Scientist: This site on fumarate hydratase, from an unclassified Erwinia, mixes greasy helical patches with charged side chains and a polar loop. How does a nanobody cover the hydrocarbon without leaving polar groups stranded?

The target, possibly a single domain of the enzyme: MREENVTTDEDMAEAKAICNEIGGAVLTILGEKQAFTLESLITTLKRLKATDYNYGEERTKAAERALFILGTFL

The starting nanobody: EVQLAESGGGLVEPGGSLRLSCAASGRVTSNTILGWGRQAPGKQRELVATILSVGGTNYVDSVKGRFTISRDNAKNTVYLQMNSLKPEDTAVYYCNAFTFGIDIPLRISWGQGTQVTVSS

Backbone model:
Amino acid sequence: MREENVTTDEDMAEAKAICNEIGGAVLTILGEKQAFTLESLITTLKRLKATDYNYGEERTKAAERALFILGTFL
Amino acid sequence: EVQLAESGGGLVEPGGSLRLSCAASGRVTSNTILGWGRQAPGKQRELVATILSVGGTNYVDSVKGRFTISRDNAKNTVYLQMNSLKPEDTAVYYCNAFTFGIDIPLRISWGQGTQVTVSS
């Protein structure tokens, strides 16, 4: 258990970053009053990633991983 | 926590095949998404394939039609069948588990990695 404190923090931070991108897309759908479906979530996250040129390397990576995970449920 | 142990890597010629295995243990549930990622030299780790306990899958475009992910839920083991291997597939391949749910911490766990080298 002790040897995983640093690894655990990184693993949890990676998962949180992925979920933060998904959560942002969810709020965007709701704020734009779009129909909420898995497809609209994926499309919205792709749009957010593509339109924010200041997204940065880490957010881009998290969004790509989020899209990959969401795609598993199609 | 989920513990992951990969095996099956090696050196293979272009066009060859390899089968990777990963034994998952610990708190593996029906909400655990198992998968494979890889890290090529000088590149960031990328997800390659994912699989649900109920069999849904996803693949990165570069491996579609060549790689197949499968899982044996009774053994908590995930496999990656890699066919028509290319030099571009050379990487350390990592098993992963994404866990979530009310009674499970939000986490991505990664294994230690197994080297796959595709070279003539």

Colleague: Every structure and binding effect here comes from computation, with nothing measured. Numbering is sequential along each chain, without an antibody scheme. Initially, the binder's CDR2 lies against target Phe68, Gly71, Thr72 and Phe73, its CDR3 covers the helix around target Ala15, and its framework reaches target Glu14, Glu57 and Arg65. Each design is compared with the parent, the best one so far.

Scientist: What happens with p.Thr50Gln in CDR2, plus p.Phe98Pro and p.Leu106Ala in CDR3?

Colleague: A large predicted loss, with no reliable binding arrangement. In the parent, binder Thr50 hydrogen-bonds to target Thr72, while binder Phe98 and Leu106 flank target Ala15. Disturbing so much together probably undermines the fit, but no single mutation can be blamed.

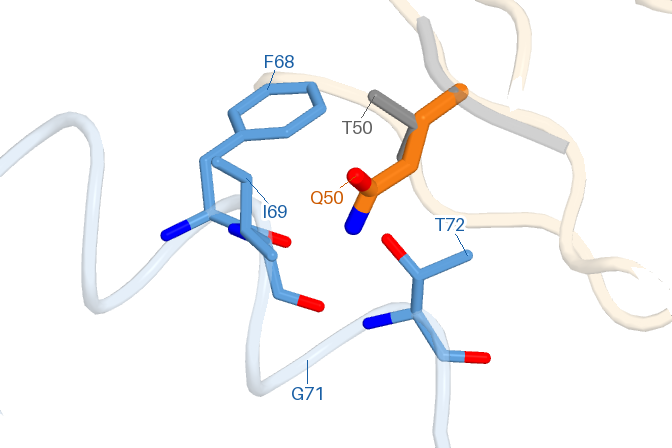
The p.Thr50Gln variant is laid onto the parent's pose near target Phe68 and Thr72, with the old side chain gray, the new one orange and target residues blue. These views use one predicted model apiece and draw its polar contacts as dashes; the text follows the consensus of the predictions, so the two can differ.

Scientist: And p.Leu52Asn in CDR2 with p.Ser109Val in CDR3?

Colleague: That gives a predicted gain and becomes the parent. Binder Asn52 keeps leucine's contacts with target Thr72 and Phe73 and adds a hydrogen bond to the Thr72 backbone. An amide plausibly suits the exposed backbone at a helix end. Binder position 109 only grazes target Asp11 either way, though its contribution isn't isolated.

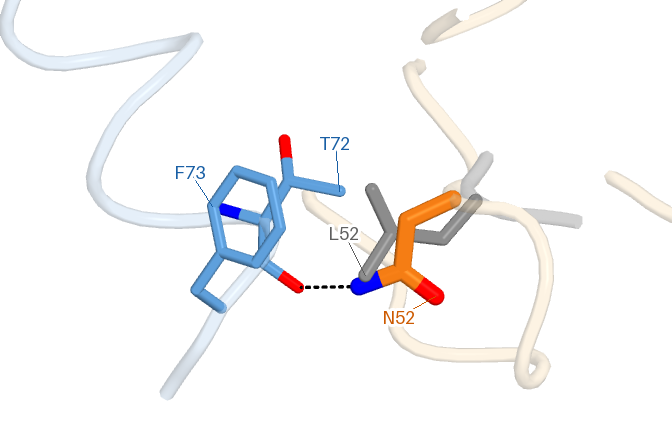
Here p.Leu52Asn sits beside target Thr72 and Phe73.

Scientist: What about p.Ile51Asn, p.Asn52Ile and p.Leu106Met?

Colleague: The result is a predicted loss. Binder Ile52 has no side-chain group to bond with the target Thr72 backbone, and binder Met106 keeps target Cys19 but gives up Ala15 and Lys16. Either could matter. Binder position 51 stays marginal.

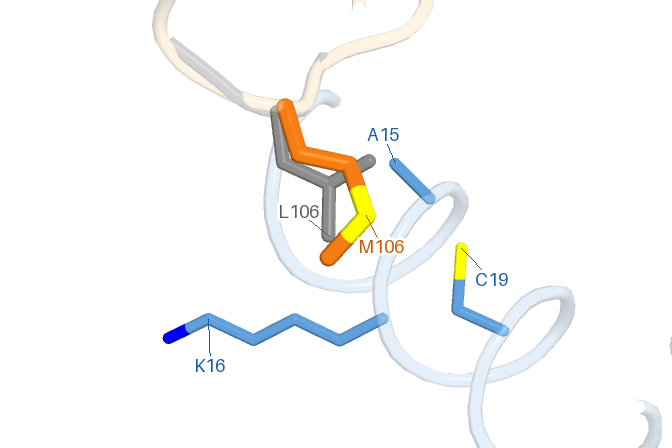
The mutation p.Leu106Met appears with target Ala15, Lys16 and Cys19.

Scientist: Suppose we combine p.Thr57Ser, p.Phe98Tyr and p.Ile108Pro.

Colleague: A predicted gain, and all three carry forward. Binder Ile108 touched target Glu14 and Ala15; Pro108 nestles against Asp11, Met12, Ala15 and Thr7, bonding to the last through its backbone. Binder Tyr98 retains target Ile18 and Ile69 but leaves Ala15, and binder Ser57 remains peripheral. In the framework, binder Arg45 gains a salt bridge to target Asp11 and binder Leu4 bonds to target Asn5, while binder Trp110 loses its bond to target Glu14. Proline's rigid ring may set up this arrangement, although the credit is shared.

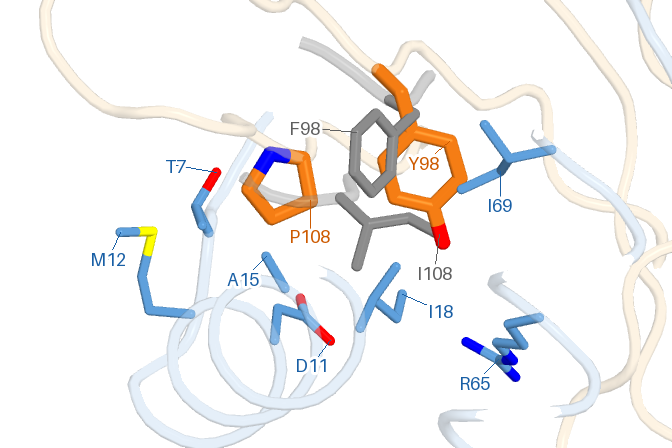
Both p.Ile108Pro and p.Phe98Tyr are shown among target Asp11, Met12, Ala15, Ile18 and Ile69.

Scientist: How do p.Ile104Met and p.Val109Ser in CDR3 fare?

Colleague: They bring a predicted gain, making this the parent. Binder Met104 rests on target Met12, as isoleucine did. Restoring binder Ser109 loosens contact with target Asn5, and binder Pro108 lets go of target Thr7. In exchange, binder Trp110 forms backbone hydrogen bonds with target Val6 and Thr7, and binder Val2 bonds to target Asn5. Better pairing with the target's N-terminal loop may explain the result.

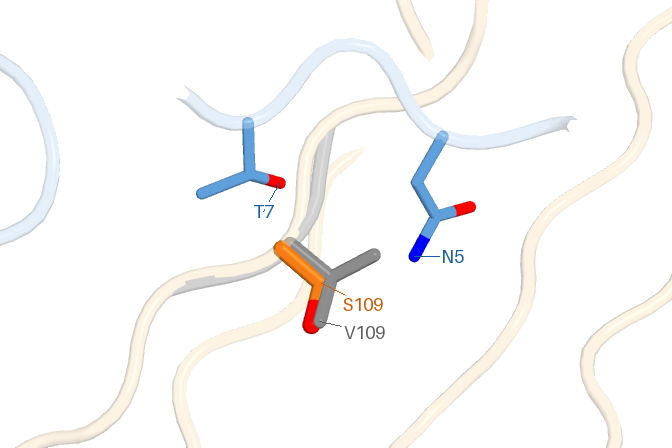
This view places p.Val109Ser by target Asn5 and Thr7.

Scientist: Now take p.Gly56Ala in CDR2 with p.Leu106Phe.

Colleague: The predicted loss is large. Binder Phe106 keeps leucine's contacts with target Ala15, Ile18 and Cys19 and even reaches Ile69, while binder Ala56 hardly meets the target. However, the bonds to target Asn5 and the salt bridge to target Asp11 disappear. The bulkier ring may displace the binder, so extra local contact needn't help.

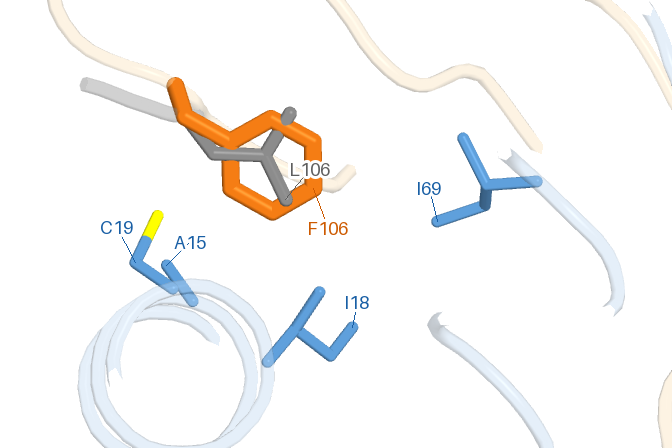
Target Ala15, Ile18, Cys19 and Ile69 surround p.Leu106Phe.

Scientist: What do p.Tyr98Leu and p.Pro108Lys do?

Colleague: They cause a large predicted loss. Binder Leu98 holds target Ile69 but misses Ile18. Binder Lys108 trades proline's seat for a salt bridge with target Glu14, bringing its positive charge near target Arg65, and binder Arg45 loses target Asp11. The new ion pair apparently cannot repay those costs.

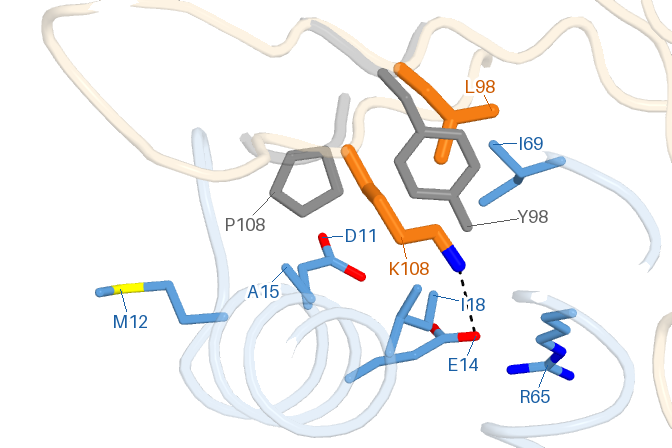
The pair p.Pro108Lys and p.Tyr98Leu is drawn with target Glu14, Ile18, Arg65 and Ile69.

Scientist: And p.Leu106Tyr, p.Arg107Ser and p.Pro108Gly, all in CDR3?

Colleague: Together they produce a large predicted loss. Binder Tyr106 swaps target Ile18 for Lys16, and binder position 107 stays at the fringe. Binder Gly108 makes a backbone bond to target Thr7 but has no side chain to cover Asp11, Met12 and Ala15. Glycine may also leave the loop too flexible.

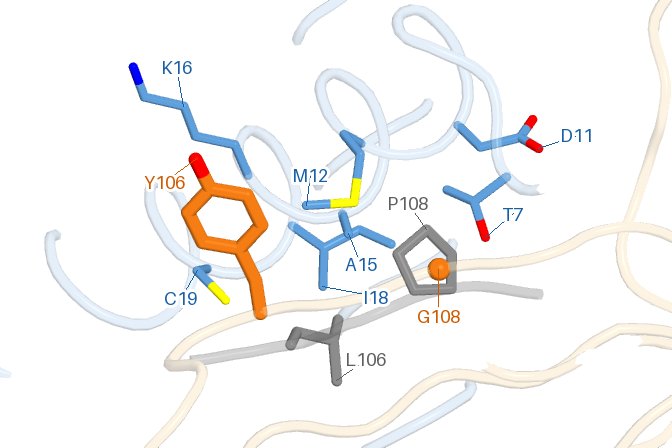
Here p.Leu106Tyr and p.Pro108Gly face target Thr7, Met12, Ala15 and Lys16.

Scientist: How about p.Gly56Lys with p.Tyr98Glu?

Colleague: Expect a large predicted loss. Binder Lys56 reaches target Leu74 and binder Glu98 forms a salt bridge with target Arg65, but tyrosine's cover over target Ile18 and Ile69 is gone. Binder Arg45 also loses its backbone bond to target Arg65. A carboxylate is probably a poor replacement beside those isoleucines.

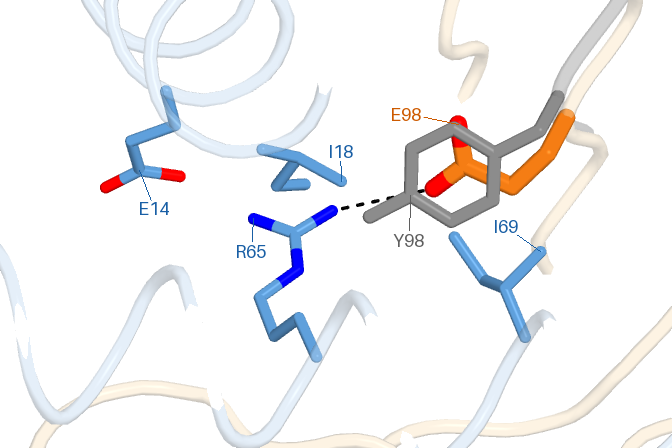
The mutation p.Tyr98Glu is seen with target Ile18, Arg65 and Ile69.

Scientist: What follows from p.Tyr98His and p.Leu106Pro?

Colleague: A large predicted loss follows. Binder His98 retains only target Ile69, and binder Pro106 only target Cys19. Binder Pro105 moves against the helix while binder Met104 leaves target Met12, suggesting that the added proline reshapes CDR3.

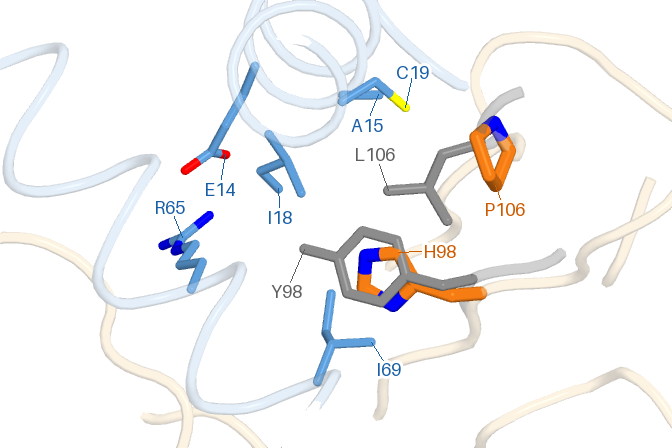
Target Ala15, Ile18, Cys19 and Ile69 accompany p.Leu106Pro and p.Tyr98His.

Scientist: Consider p.Phe100Ser and p.Ser109Asp, both in CDR3.

Colleague: Predicted binding is essentially unchanged, so the parent stays. Binder Ser100 abandons phenylalanine's contact with target Phe73, and binder Asp109, like serine, just brushes target Asn5 and Thr7. Binder Tyr98 slips off target Ile18, while binder Gln112 picks up target Glu3. Those lost contacts seem dispensable here, unless something compensates.

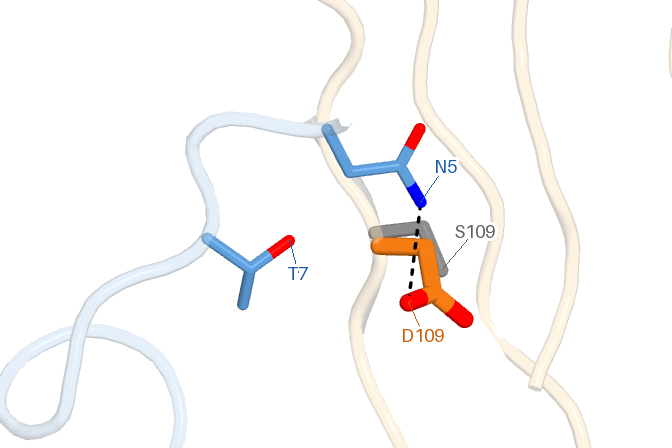
This close-up shows p.Ser109Asp near target Asn5 and Thr7.

Scientist: What if p.Asn52Leu, p.Tyr98Phe and p.Pro108Ile restore those starting residues?

Colleague: The binder shifts, with a large predicted loss. Binder Leu52 lacks the bond to the target Thr72 backbone, binder Phe98 exchanges target Ile18 for Ala15, and binder Ile108 touches only target Glu14. The links to target Asn5 and the Asp11 salt bridge also go. That supports the parent's three residues as a group, without ranking them.

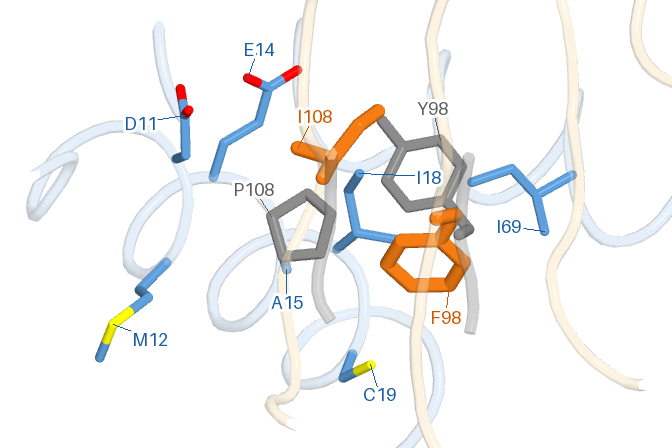
Both p.Pro108Ile and p.Tyr98Phe appear beside target Glu14, Ala15, Ile18 and Ile69.

Scientist: And p.Tyr59Leu in CDR2 with p.Pro108Asn?

Colleague: This design shows a predicted loss. Binder position 59 only skims target Phe68 with either residue. Binder Asn108 hydrogen-bonds to target Glu14 but vacates proline's seat, and the backbone pairing with target Val6 and the salt bridge to target Asp11 break. That makes position 108 the likelier cause.

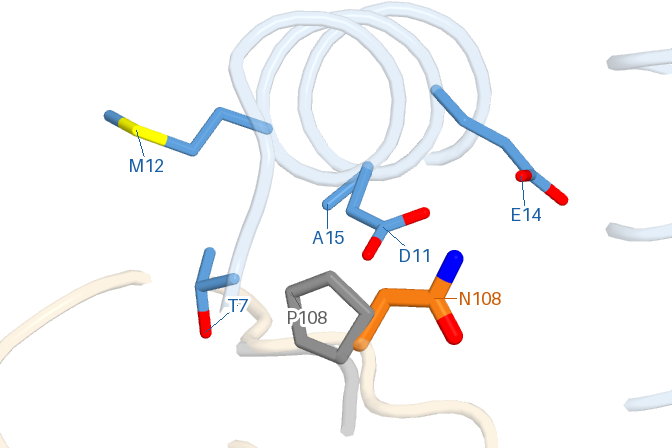
Here p.Pro108Asn lies near target Asp11, Met12, Glu14 and Ala15.

Scientist: Where do p.Asn58Tyr in CDR2 and p.Tyr98His lead?

Colleague: To a large predicted loss and an altered pose. Binder Asn58 bonded to the backbone of target Phe68; Tyr58 forfeits that bond while spreading onto target Leu67 and Thr72. Binder His98 again misses target Ile18, and the bonds to target Asn5 vanish. The larger ring at 58 may push the binder aside, though histidine could contribute.

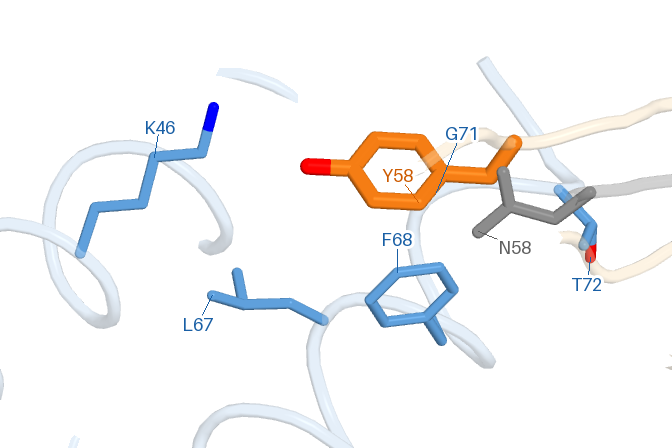
Target Leu67, Phe68, Gly71 and Thr72 are drawn around p.Asn58Tyr.

Scientist: What is the verdict on p.Leu106Glu with p.Pro108Ser?

Colleague: A large predicted loss. Binder Glu106 lies along target Ala15, Lys16 and Cys19 but leaves Ile18, placing charge on a mostly nonpolar patch. Binder Ser108 turns to hydrogen-bond with target Glu14, and binder Met104 loses target Met12. Polar contacts seem a poor trade for the parent's close fit.

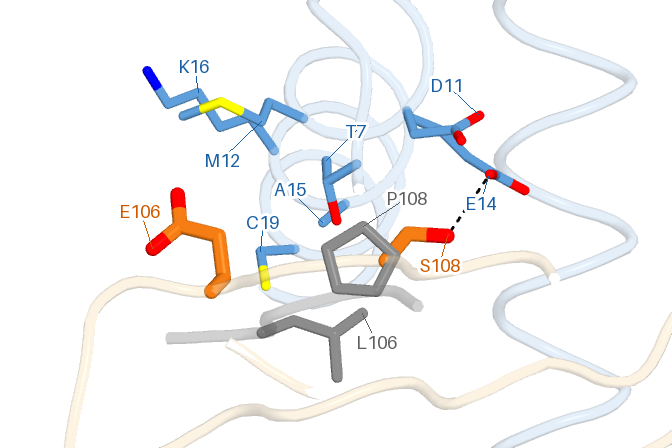
The mutations p.Leu106Glu and p.Pro108Ser are shown with target Glu14, Ala15, Lys16 and Cys19.

Scientist: How about p.Ser57Thr, p.Pro105Gly and p.Ser109Asn?

Colleague: These amount to a predicted loss. Binder Thr57 stays peripheral, and binder Gly105 drops proline's faint contact with target Cys19. Binder Asn109 and Pro108 now bond to target Thr7, but binder Trp110 loses its backbone bonds to target Val6 and Thr7. Asparagine may compete for the loop, or glycine may slacken CDR3.

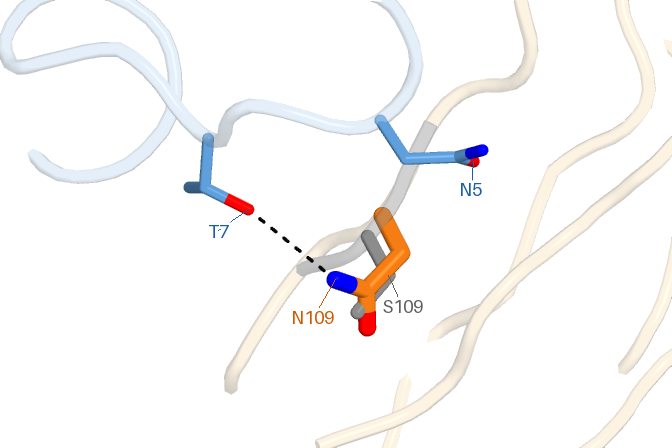
In this view p.Ser109Asn sits next to target Asn5 and Thr7.

Scientist: And p.Tyr59Thr with p.Pro108Glu?

Colleague: The pair yields a predicted loss. Binder position 59 remains marginal. Binder Glu108 gains a salt bridge to target Arg65 and a backbone bond to target Thr7, but sits near the negative target Asp11 and Glu14, and binder Trp110 loses its loop pairing. With both charges close by, this spot seems awkward for either an acid or a base.

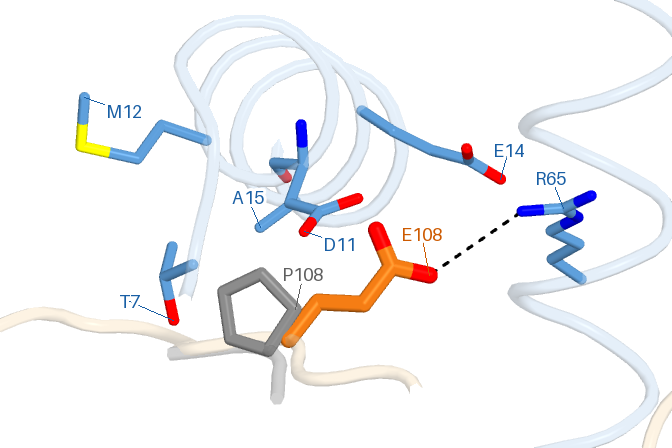
Target Asp11, Glu14 and Arg65 flank p.Pro108Glu.

Scientist: What comes of p.Asn52Trp and p.Leu106Ser?

Colleague: A large predicted loss, and no dependable pose from which to read new contacts. Tryptophan may crowd the spot where binder Asn52 meets target Thr72, while serine would cover less of target Ala15, Ile18 and Cys19 than binder Leu106 does. Both explanations are conjecture.

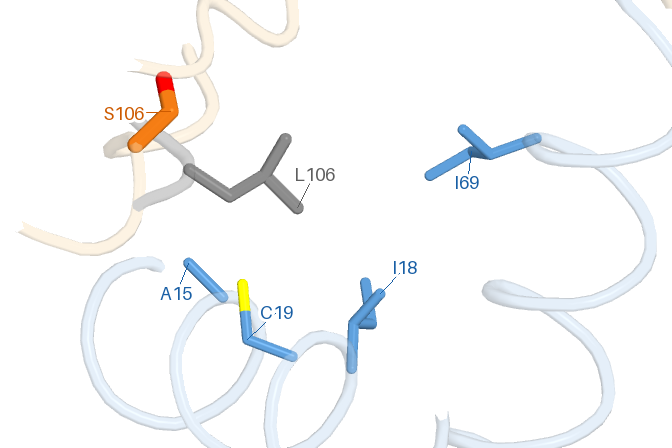
The mutation p.Leu106Ser is pictured with target Ala15, Ile18, Cys19 and Ile69.

Scientist: What about p.Thr50Arg and p.Gly56Arg in CDR2?

Colleague: Here the predicted loss is large. Binder Arg56 bonds to the backbone of target Phe73 and touches Leu74. Binder Arg50 keeps target Phe68 but loses threonine's hydrogen bond to Thr72, and binder Asn52 comes off target Phe73. Long side chains probably fit badly in this close approach.

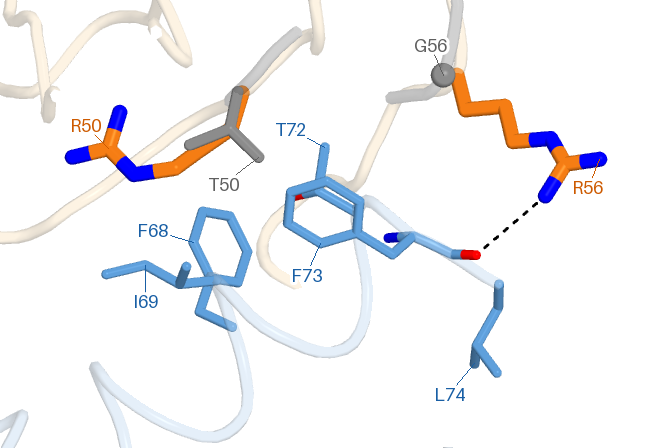
Both p.Thr50Arg and p.Gly56Arg appear with target Phe68, Thr72, Phe73 and Leu74.

Scientist: Which design stands best overall?

Colleague: The one carrying p.Leu52Asn, p.Thr57Ser, p.Phe98Tyr, p.Ile104Met and p.Ile108Pro, with binder position 109 back at serine. It shows a large predicted gain over the start, and its interface is modelled confidently.

Its sequence: EVQLAESGGGLVEPGGSLRLSCAASGRVTSNTILGWGRQAPGKQRELVATINSVGGSNYVDSVKGRFTISRDNAKNTVYLQMNSLKPEDTAVYYCNAYTFGIDMPLRPSWGQGTQVTVSS

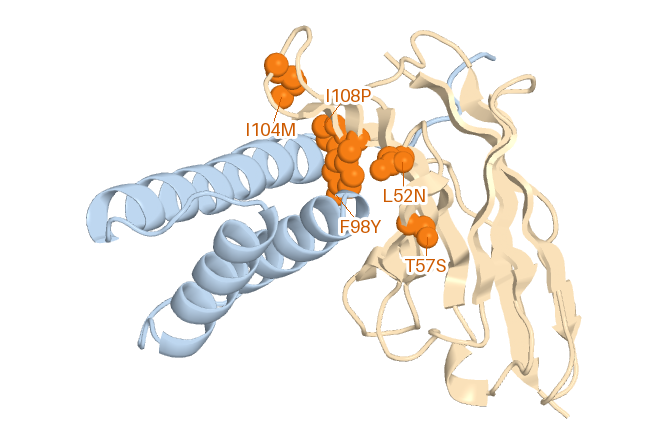
The whole final complex shows the target in pale blue, the binder in pale orange and side chains that differ from the start as orange spheres.

Scientist: So what does this target want from a binder?

Colleague: In CDR2, the predictions favor compact polar residues: binder Thr50, Asn52 and Asn58, hydrogen-bonding to target Thr72 and the Phe68 backbone. In CDR3 they favor a shaped, largely nonpolar surface, with binder Tyr98 over target Ile18 and Ile69, binder Leu106 on target Ala15, Ile18 and Cys19, and binder Pro108 against target Asp11, Met12 and Ala15. They also favor leaving the framework free to pair with target Asn5, Val6 and Thr7, and binder Arg45 within reach of target Asp11. Binder positions 100 and 109 appear to allow some variation.

The predictions argue against bulky replacements in CDR2, charges at binder positions 98, 106 or 108, and new salt bridges bought at the expense of close fit. Since the mutations always come in groups, these preferences are firmer for the combination than for any single residue.